# Nanobody design against a CobW-like protein from Paraburkholderia silvatlantica

The surface covered by this nanobody (VHH) spanned a helix, several β-strands and adjoining loops of a cobalamin synthesis CobW-like protein from Paraburkholderia silvatlantica. The target sequence may represent just one domain of the protein. All structures and outcomes below were computed from predicted models of the interface, and none was measured.

Target sequence: MTHTHDDDVMSFVYRNTTPLDQEKLDAFFGTIVSIYGASMLRYKGVLNIAGLDRRLVFHGVHMIFGADFGKAWSPNDIRETRIVFIGKQLPADIIKAGLDGCA

Starting nanobody: DVQLVESGGGLVHPGGSLRLSCAASGRTDYILSMGWFRQAPGKDREFVAAITRLANKTYYADSVQGRFTISRDNDKNSVYLQMNSLKPEDTAVYYCAAGERFSQAYKPELYDYWGRGTQVTVSS

Predicted complex (target, then binder):
């Protein structure tokens, strides 16, 4: 469920416990920033990358974003990709389906 | 650790071209950005170009925009800097850099690994 705030601002959260393939993610993320970046007011999250033991932390505003491989996952962690998107009229179903396609 | 080895430097006449290469080896799976900086004698090290994972964004210093092109190979272990229309002011040691993070590509402190450099000389 998305929550609209101010002039058509919405937000949604993507969650997935299946690790994401880094090459597929690079391609898809490039695509959504290119097409929807102007409408994405803020997006940030933690990514669980297949084959890697560290979180990939990222954050962005429109076309400007940064990333960092953060802390390693602890043995007790449930490794979960979690991304918050906030923006204007974002196609949440398309973005979520594309992220699922990176798993 | 990551090791970076630059190649492709040399002497070229003004208006000429060179292609720099930087090969990364070691634990490269955590590299999110690779780029080039340069330093001329008596000057501060300056940003030249960078390329990132996640969206494959490229960044260029104003002084090289339109003349230099950064690219990465498919396995993302190597980057290249195609330098066209070279000018005497491009003369410098060029350093490859790689980082496990990025936010503003021009900041050298965001790069964790550095090569030893390769000399580029543009002279008549």
């Amino acid at each position: 469920m998305t929550h609209t705030h101010d002039d058509d601002v919405m937000s949604f959260v993507y969650r997935n416990t299946t690790p994401l393939d880094q090459e597929k993610l690079d391609a898809f993320f490039g695509t959504i920033v290119s097409i929807y970046g102007a409408s994405m007011l803020r997006y940030k999250g933690v990514l669980n990358i297949a084959g890697l033991d560290r979180r990939l932390v990222f954050h962005g505003v429109h076309m400007i974003f940064g990333a960092d491989f953060g802390k390693a996952w602890s043995p007790n962690d449930i490794r979960e990709t979690r991304i918050v998107f906030i923006g204007k009229q974002l196609p949440a179903d398309i973005i979520k389906a594309g992220l699922d396609g990176c798993a | 650790d990551v090791q970076l080895v630059e190649s492709g430097g040399g002497l070229v006449h003004p208006g000429g071209s060179l292609r720099l290469s930087c090969a990364a080896s070691g634990r490269t799976d955590y590299i999110l950005s690779m780029g080039w900086f340069r330093q001329a004698p008596g000057k501060d090290r300056e940003f030249v170009a960078a390329i990132t994972r996640l969206a494959n964004k490229t960044y260029y210093a104003d002084s090289v925009q339109g003349r230099f092109t950064i690219s990465r190979d498919n396995d993302k272990n190597s980057v290249y800097l195609q330098m066209n229309s070279l000018k005497p002011e491009d003369t410098a040691v060029y350093y490859c850099a790689a980082g496990e993070r990025f936010s503003q590509a021009y900041k050298p402190e965001l790069y964790d690994y550095w090569g030893r450099g390769t000399q580029v000389t543009v002279s008549s």

Residues are numbered sequentially along each chain, without an antibody numbering scheme. On the target, the helix presented Gln22, Asp26 and Phe29, and the strands presented Arg54, Leu56 and the stretch from Phe65 to Phe69. The nanobody's CDR1 lay near target Leu52 and Phe69, CDR2 reached between the helix and the strands, and CDR3 ran alongside target Phe65 to Phe69. Every mutation refers to the binder and was made on the best design so far, initially the starting nanobody.

Variant 1. Y30K replaced a CDR1 tyrosine that packed against target Leu52, Arg54 and Phe69 and hydrogen-bonded to the backbone of Asp53. Set against the starting design, the variant was predicted to be a much weaker binder. It could not be placed on the target with confidence, so its contacts were unknown. Lysine may have been a poor match because it brought a positive charge toward target Arg54 and offered less hydrophobic surface.

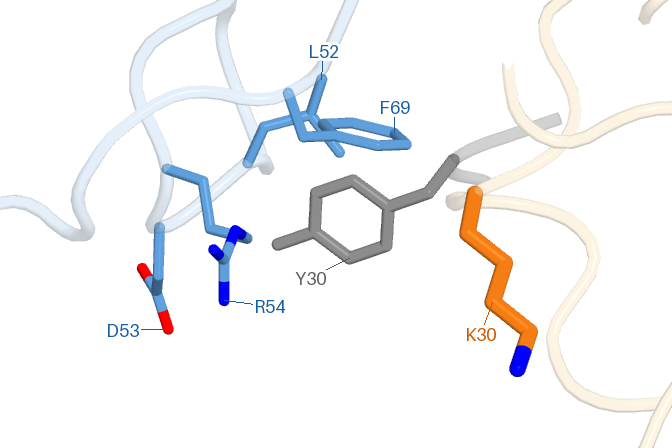
Y30K beside target Leu52, Asp53, Arg54 and Phe69, with the old side chain in gray, the new one in orange and target residues in blue. Dashes in these pictures mark polar contacts in a single prediction; some don't hold up in repeat predictions, and the text doesn't count them.

Variant 2. S103R changed a CDR3 serine that only grazed target Phe65 and Gly66. The variant was expected to bind about as well as the starting design, which was retained. The arginine found no lasting partner, and binder Ala55 lost its contact with target Phe65. Position 103 probably lay too far toward the edge of the interface to matter much.

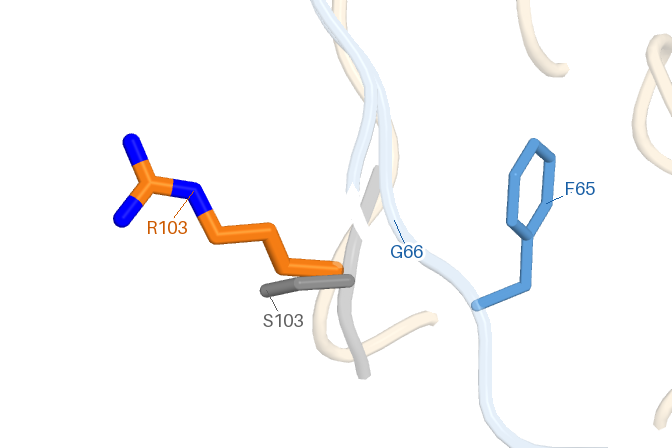
S103R near target Phe65 and Gly66.

Variant 3. K57I replaced a CDR2 lysine resting against target Phe65. Following this mutation, the target was predicted to be bound about as well as before, and it was not adopted. Isoleucine rested on the same ring. The hydrocarbon part of lysine had presumably already supplied what that contact needed.

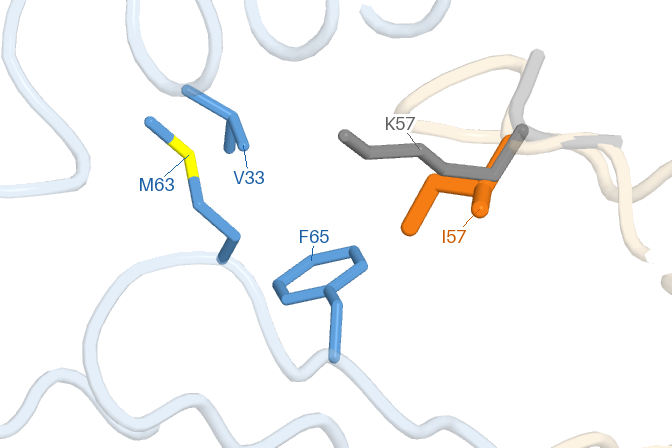
K57I with target Val33, Met63 and Phe65.

Variant 4. Y30M altered the tyrosine that contacted target Leu52, Asp53, Arg54 and Phe69. Computed binding was on par with that of the starting design, which stayed in place. Methionine kept only the contact with Phe69. Binder Glu100 gave up its salt bridge to target Arg54 and its backbone hydrogen bond to Phe69, packing against Phe69 instead. Taken with Y30K, this suggested that an uncharged, hydrophobic side chain mattered more here than the tyrosine ring or hydroxyl.

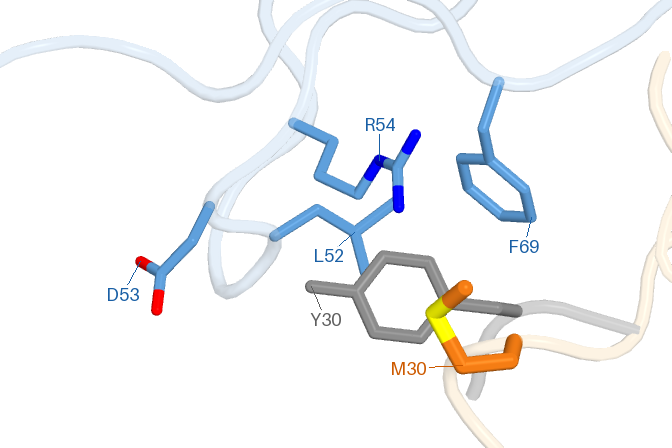
Y30M with target Leu52, Asp53, Arg54 and Phe69.

Variant 5. L54H changed a CDR2 leucine that nestled among target Phe29, Leu56 and Phe65 while its backbone hydrogen-bonded to Asp26. Relative to the starting design, predicted binding deteriorated sharply. Histidine touched only Asp26, and neighbouring binder Arg53 lost its hold on target Gln22. The polar ring was probably ill suited to the hydrophobic pocket between helix and strands.

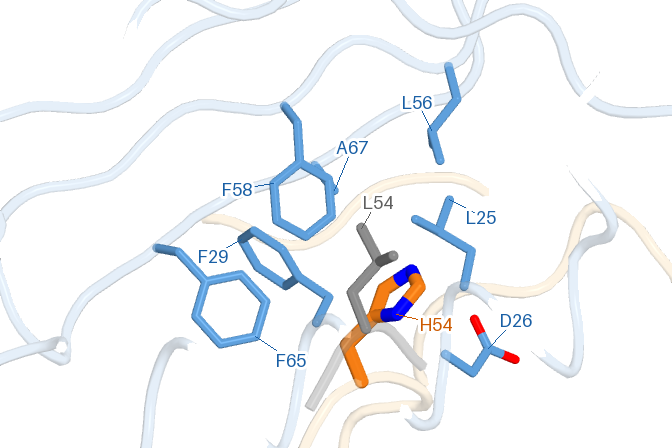
L54H among target Asp26, Phe29, Leu56 and Phe65.

Variant 6. D29S+F102I changed a CDR1 aspartate lying against target Leu52 and a CDR3 phenylalanine that covered target Phe65, Gly66 and Ala67, with a backbone hydrogen bond to Ala67. The variant was predicted to bind more tightly and became the best design so far. Ser29 only brushed target Gln22 and Leu52, while Ile102 preserved the phenylalanine's contacts. Binder Leu54 and Asn56 gained hydrogen bonds to the backbone of target Gly30 and Asp26, respectively, and binder Arg101 formed a salt bridge with target Asp68. Binder Glu100 lost its bonds to target Arg54 and Phe69, and binder Leu32 left Asp68. Removing a charge beside a leucine may have helped, as may placing a β-branched residue along a strand, but neither mutation was tested alone.

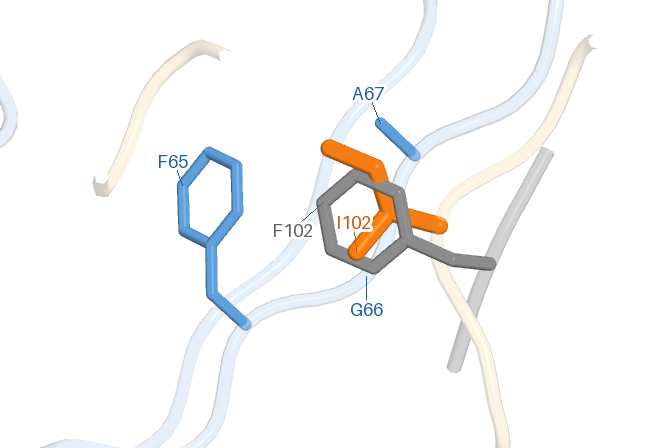
F102I against target Phe65, Gly66 and Ala67.

Variant 7. S29F replaced the serine in light contact with target Gln22 and Leu52. Set against variant 6, it was modelled as a far weaker binder. The phenylalanine made no steady contact, and the nanobody shifted on the target, losing the bond from its Leu54 to target Gly30 and the salt bridge from its Arg101 to target Asp68. A rigid, bulky ring may have been hard to accommodate in the earlier orientation.

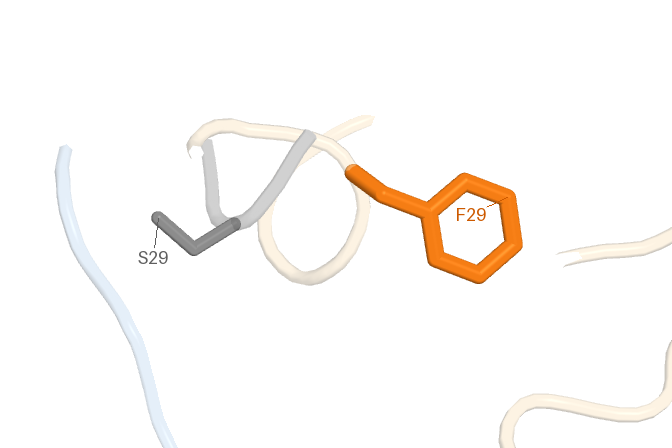
S29F, with the earlier binder superimposed on the variant's pose and no target residue near enough to draw.

Variant 8. S29R+A55L changed that lightly touching serine along with a CDR2 alanine that sat against target Val33 and Phe65. The pair was expected to bind about as well as variant 6 and was not carried forward. Arg29 leaned on target Leu52 and hydrogen-bonded to the backbone of Gly51, Leu55 also reached target Phe29, and binder framework residue Asn74 engaged target Glu23. The added contacts did not explain the unchanged outcome, although they showed that a long, flexible residue could fit at position 29.

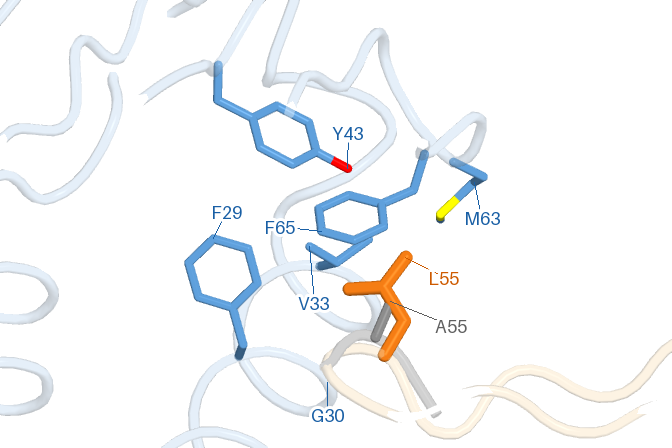
A55L with target Phe29, Val33 and Phe65.

Variant 9. Y30V+L54W replaced the tyrosine beside target Leu52, Arg54 and Phe69 and the leucine that now packed against target Leu25, Leu56 and Phe65. Following these mutations, the target was predicted to be bound much worse than by variant 6. Val30 touched only Phe69. Trp54 reached further, to target Phe29 and Leu47, but lost the backbone bond to Gly30. Binder Leu32, Arg53 and Asn56 also lost interactions. Tryptophan may have crowded the pocket, or valine may have been too small; the two effects could not be separated.

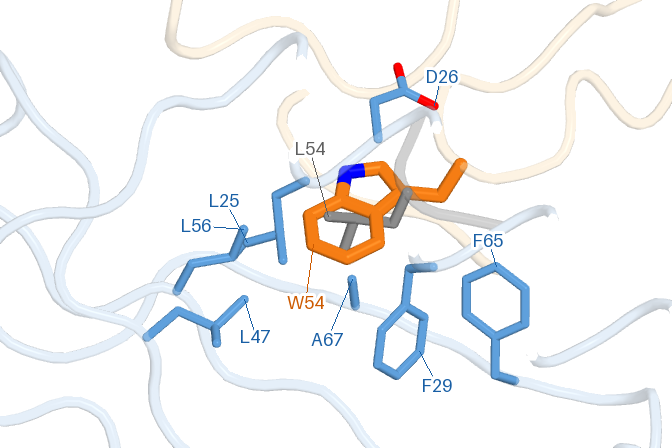
L54W among target Leu25, Phe29, Leu47, Leu56 and Phe65.

Variant 10. A55I enlarged the alanine next to target Val33 and Phe65. Computed binding was on par with that of variant 6, which remained the best design so far. Like leucine, isoleucine extended the contact to target Phe29. This spot seemed to have room for a larger aliphatic side chain without rewarding it.

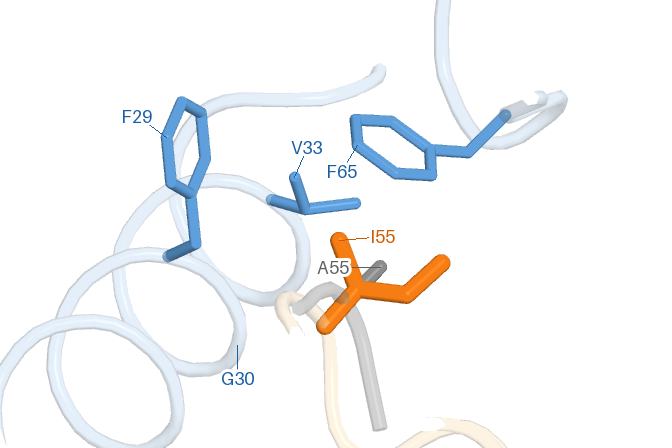
A55I with target Phe29, Gly30, Val33 and Phe65.

Variant 11. R101F replaced the CDR3 arginine that lay against target Asp68 and formed a salt bridge with it. Relative to variant 6, predicted binding deteriorated greatly. Phenylalanine merely skimmed target Ala67, and binder Asn56 lost its hydrogen bond to the backbone of target Asp26. A nonpolar ring was probably a poor substitute for arginine next to an acidic residue.

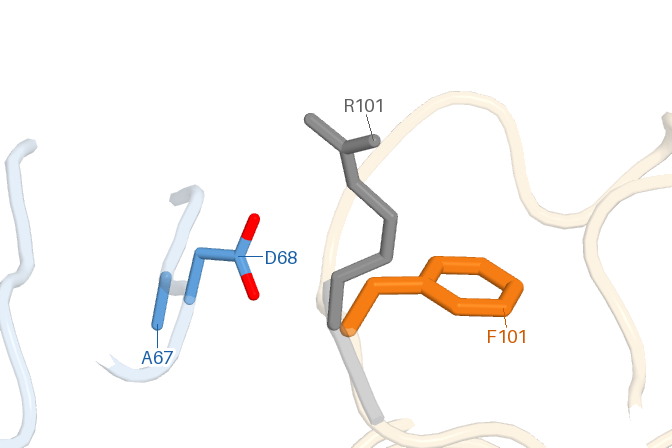
R101F near target Ala67 and Asp68.

Variant 12. S29L+R101K changed the serine near target Gln22 and Leu52 and the arginine paired with target Asp68. The variant was predicted to bind far more loosely than variant 6. No reliable binding pose emerged, leaving no contacts to explain the result. Keeping a positive charge at position 101 was not enough in this combination, but either mutation could have been responsible.

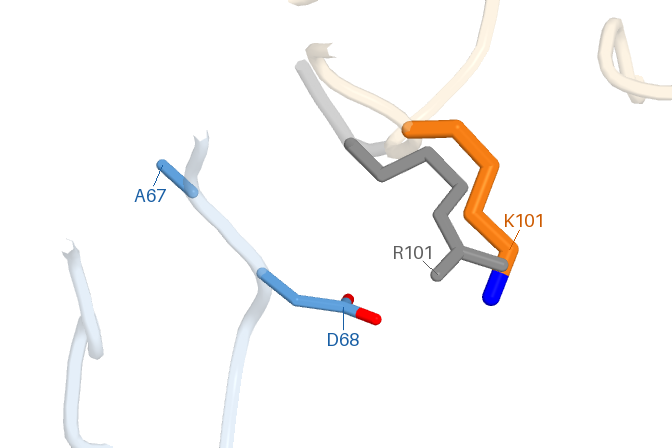
R101K near target Ala67 and Asp68, with the variant superimposed on the earlier design's pose.

Variant 13. T52V changed a CDR2 threonine that had no consistent contact with the target. Set against variant 6, it was predicted to be a stronger binder, and it became the best design so far. Valine packed against target Phe65. Binder Lys57 also settled onto that ring and hydrogen-bonded to the backbone of target Met63, while binder Leu54 reached target Phe58. The hydrogen bonds from binder Leu54 to target Gly30 and from binder Asn56 to target Asp26 disappeared. Exchanging a hydroxyl for a methyl group, with little change in shape, probably let CDR2 sit more snugly around Phe65.

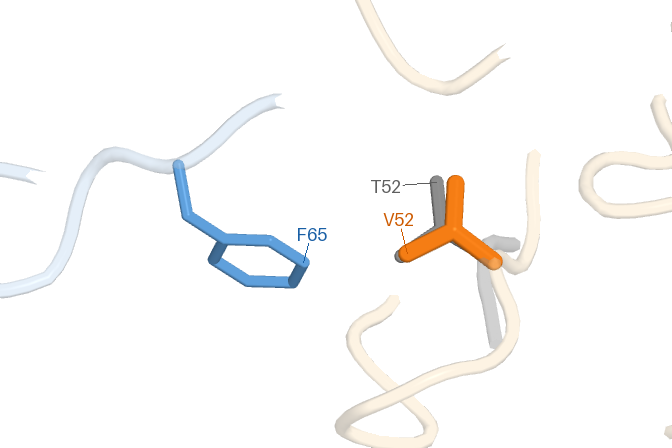
T52V beside target Phe65.

Variant 14. A55P replaced the alanine touching target Phe65. The variant was expected to bind much less tightly than variant 13. Proline contacted target Gly30 and Phe65, and binder Glu100 regained its salt bridge to target Arg54. However, binder Val52 left Phe65, binder Arg53 lost its hydrogen bond to target Gln22, and binder Leu32 left target Leu56. Since isoleucine had been tolerated here, proline's constraint on the backbone was a likelier cause than its size.

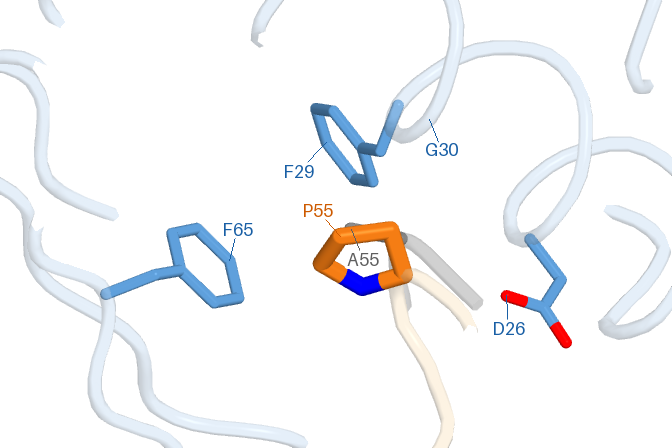
A55P with target Asp26, Phe29, Gly30 and Phe65.

Variant 15. R53D+A55S changed the CDR2 arginine that hydrogen-bonded to target Gln22 and formed a salt bridge with Asp26, together with the alanine on target Phe65. Following these mutations, the target was predicted to be bound far worse than by variant 13. Binder Asp53 still bonded to Gln22 but placed a negative charge close to Asp26. Ser55 stayed on Phe65, while binder Val52 and Lys57 came off it and binder Leu54 left target Phe58. Charge repulsion was a plausible cause, though the serine's share was unknown.

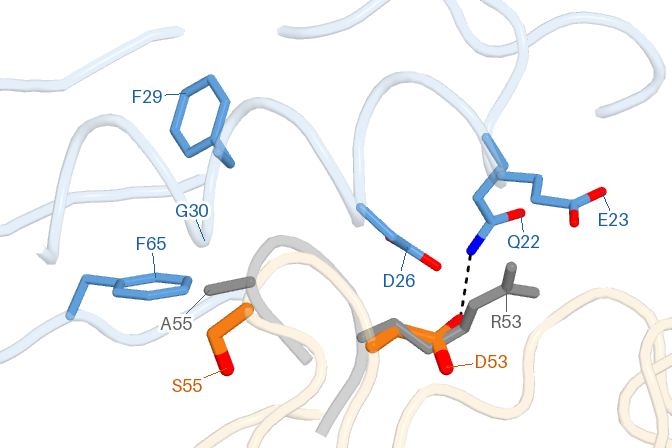
R53D+A55S with target Gln22, Asp26, Phe29 and Phe65.

Variant 16. L54I+A55P altered the leucine lodged among target Leu25, Phe29, Phe58 and Phe65 and the adjacent alanine on Phe65. Computed binding was much worse than that of variant 13. Ile54 kept its backbone bond to target Asp26 but packed against Gln22 and Leu56, while Pro55 took over the contacts with the phenylalanines. Binder Lys57 lost its bond to target Met63. The loop appeared to have been reseated, and because A55P alone had a large predicted cost, little could be concluded about isoleucine.

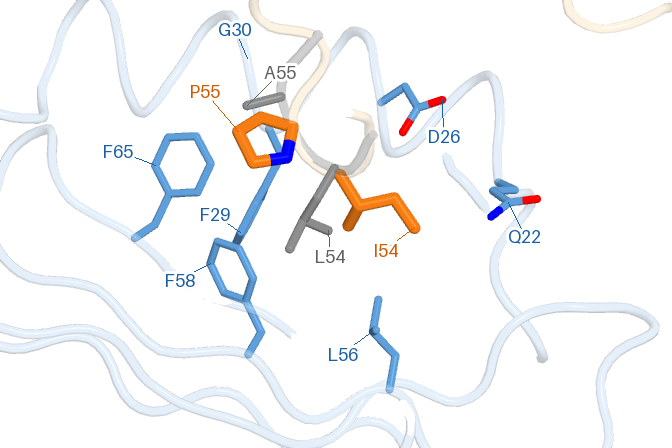
L54I+A55P with target Gln22, Asp26, Phe29, Leu56, Phe58 and Phe65.

Variant 17. R53N+A55N replaced the arginine engaging target Gln22 and Asp26 and the alanine against target Phe65. Relative to variant 13, predicted binding deteriorated steeply. Asn53 scarcely reached either partner, and Asn55 remained on Phe65. Binder Lys76 formed a salt bridge with Asp26, but binder Val52, Leu54 and Lys57 lost contacts with target Phe65, Phe58 and Met63, respectively. Repulsion could not be the explanation here, which suggested a need for the arginine itself, a nonpolar residue at position 55, or both.

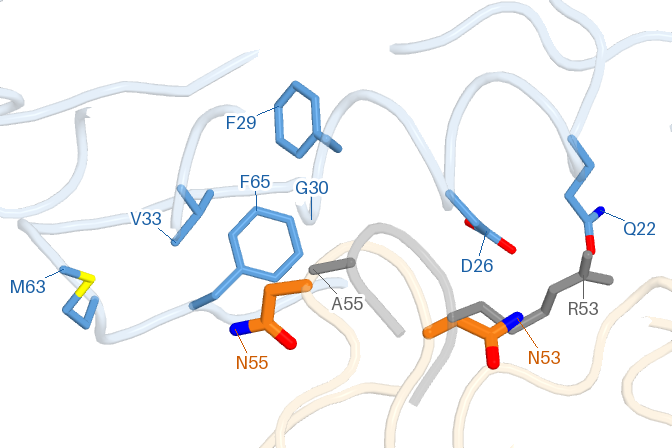
R53N+A55N with target Gln22, Asp26, Phe29 and Phe65.

The best design overall was variant 13, carrying D29S+T52V+F102I. It had a confidently modelled interface and was predicted to bind far better than the starting nanobody.

Final nanobody: DVQLVESGGGLVHPGGSLRLSCAASGRTSYILSMGWFRQAPGKDREFVAAIVRLANKTYYADSVQGRFTISRDNDKNSVYLQMNSLKPEDTAVYYCAAGERISQAYKPELYDYWGRGTQVTVSS

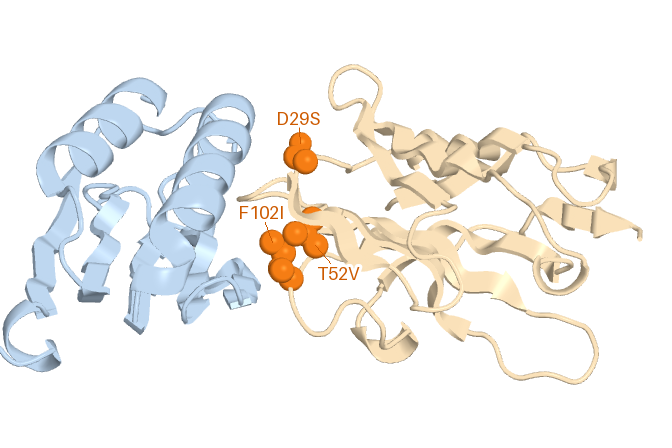
The final complex, with the target in pale blue, the binder in pale orange and the side chains that differ from the start as orange spheres.

For this target, the predictions favored a hydrophobic centre built around its Phe65. Binder Leu54 filled the pocket lined by target Leu25, Phe29, Phe58 and Phe65, with binder Val52, Ala55, Lys57 and Ile102 also covering Phe65. Valine was preferred to threonine at position 52, and Ile102 kept a backbone hydrogen bond to target Ala67. Around this centre, the models favored arginines at binder positions 53 and 101, facing target Asp26 and Asp68, with framework Arg72 also pairing with Asp26. At binder position 30, tyrosine or methionine suited target Phe69. Larger aliphatic residues at position 55, isoleucine at 57 and arginine at 103 brought no predicted gain.

The predictions argued against lysine at binder position 30, histidine at 54, proline at 55 and phenylalanine at 29 or 101. Replacing Arg53, putting a polar residue at 55, and the Y30V+L54W and S29L+R101K pairs were also disfavored, although that evidence came only from combined mutations.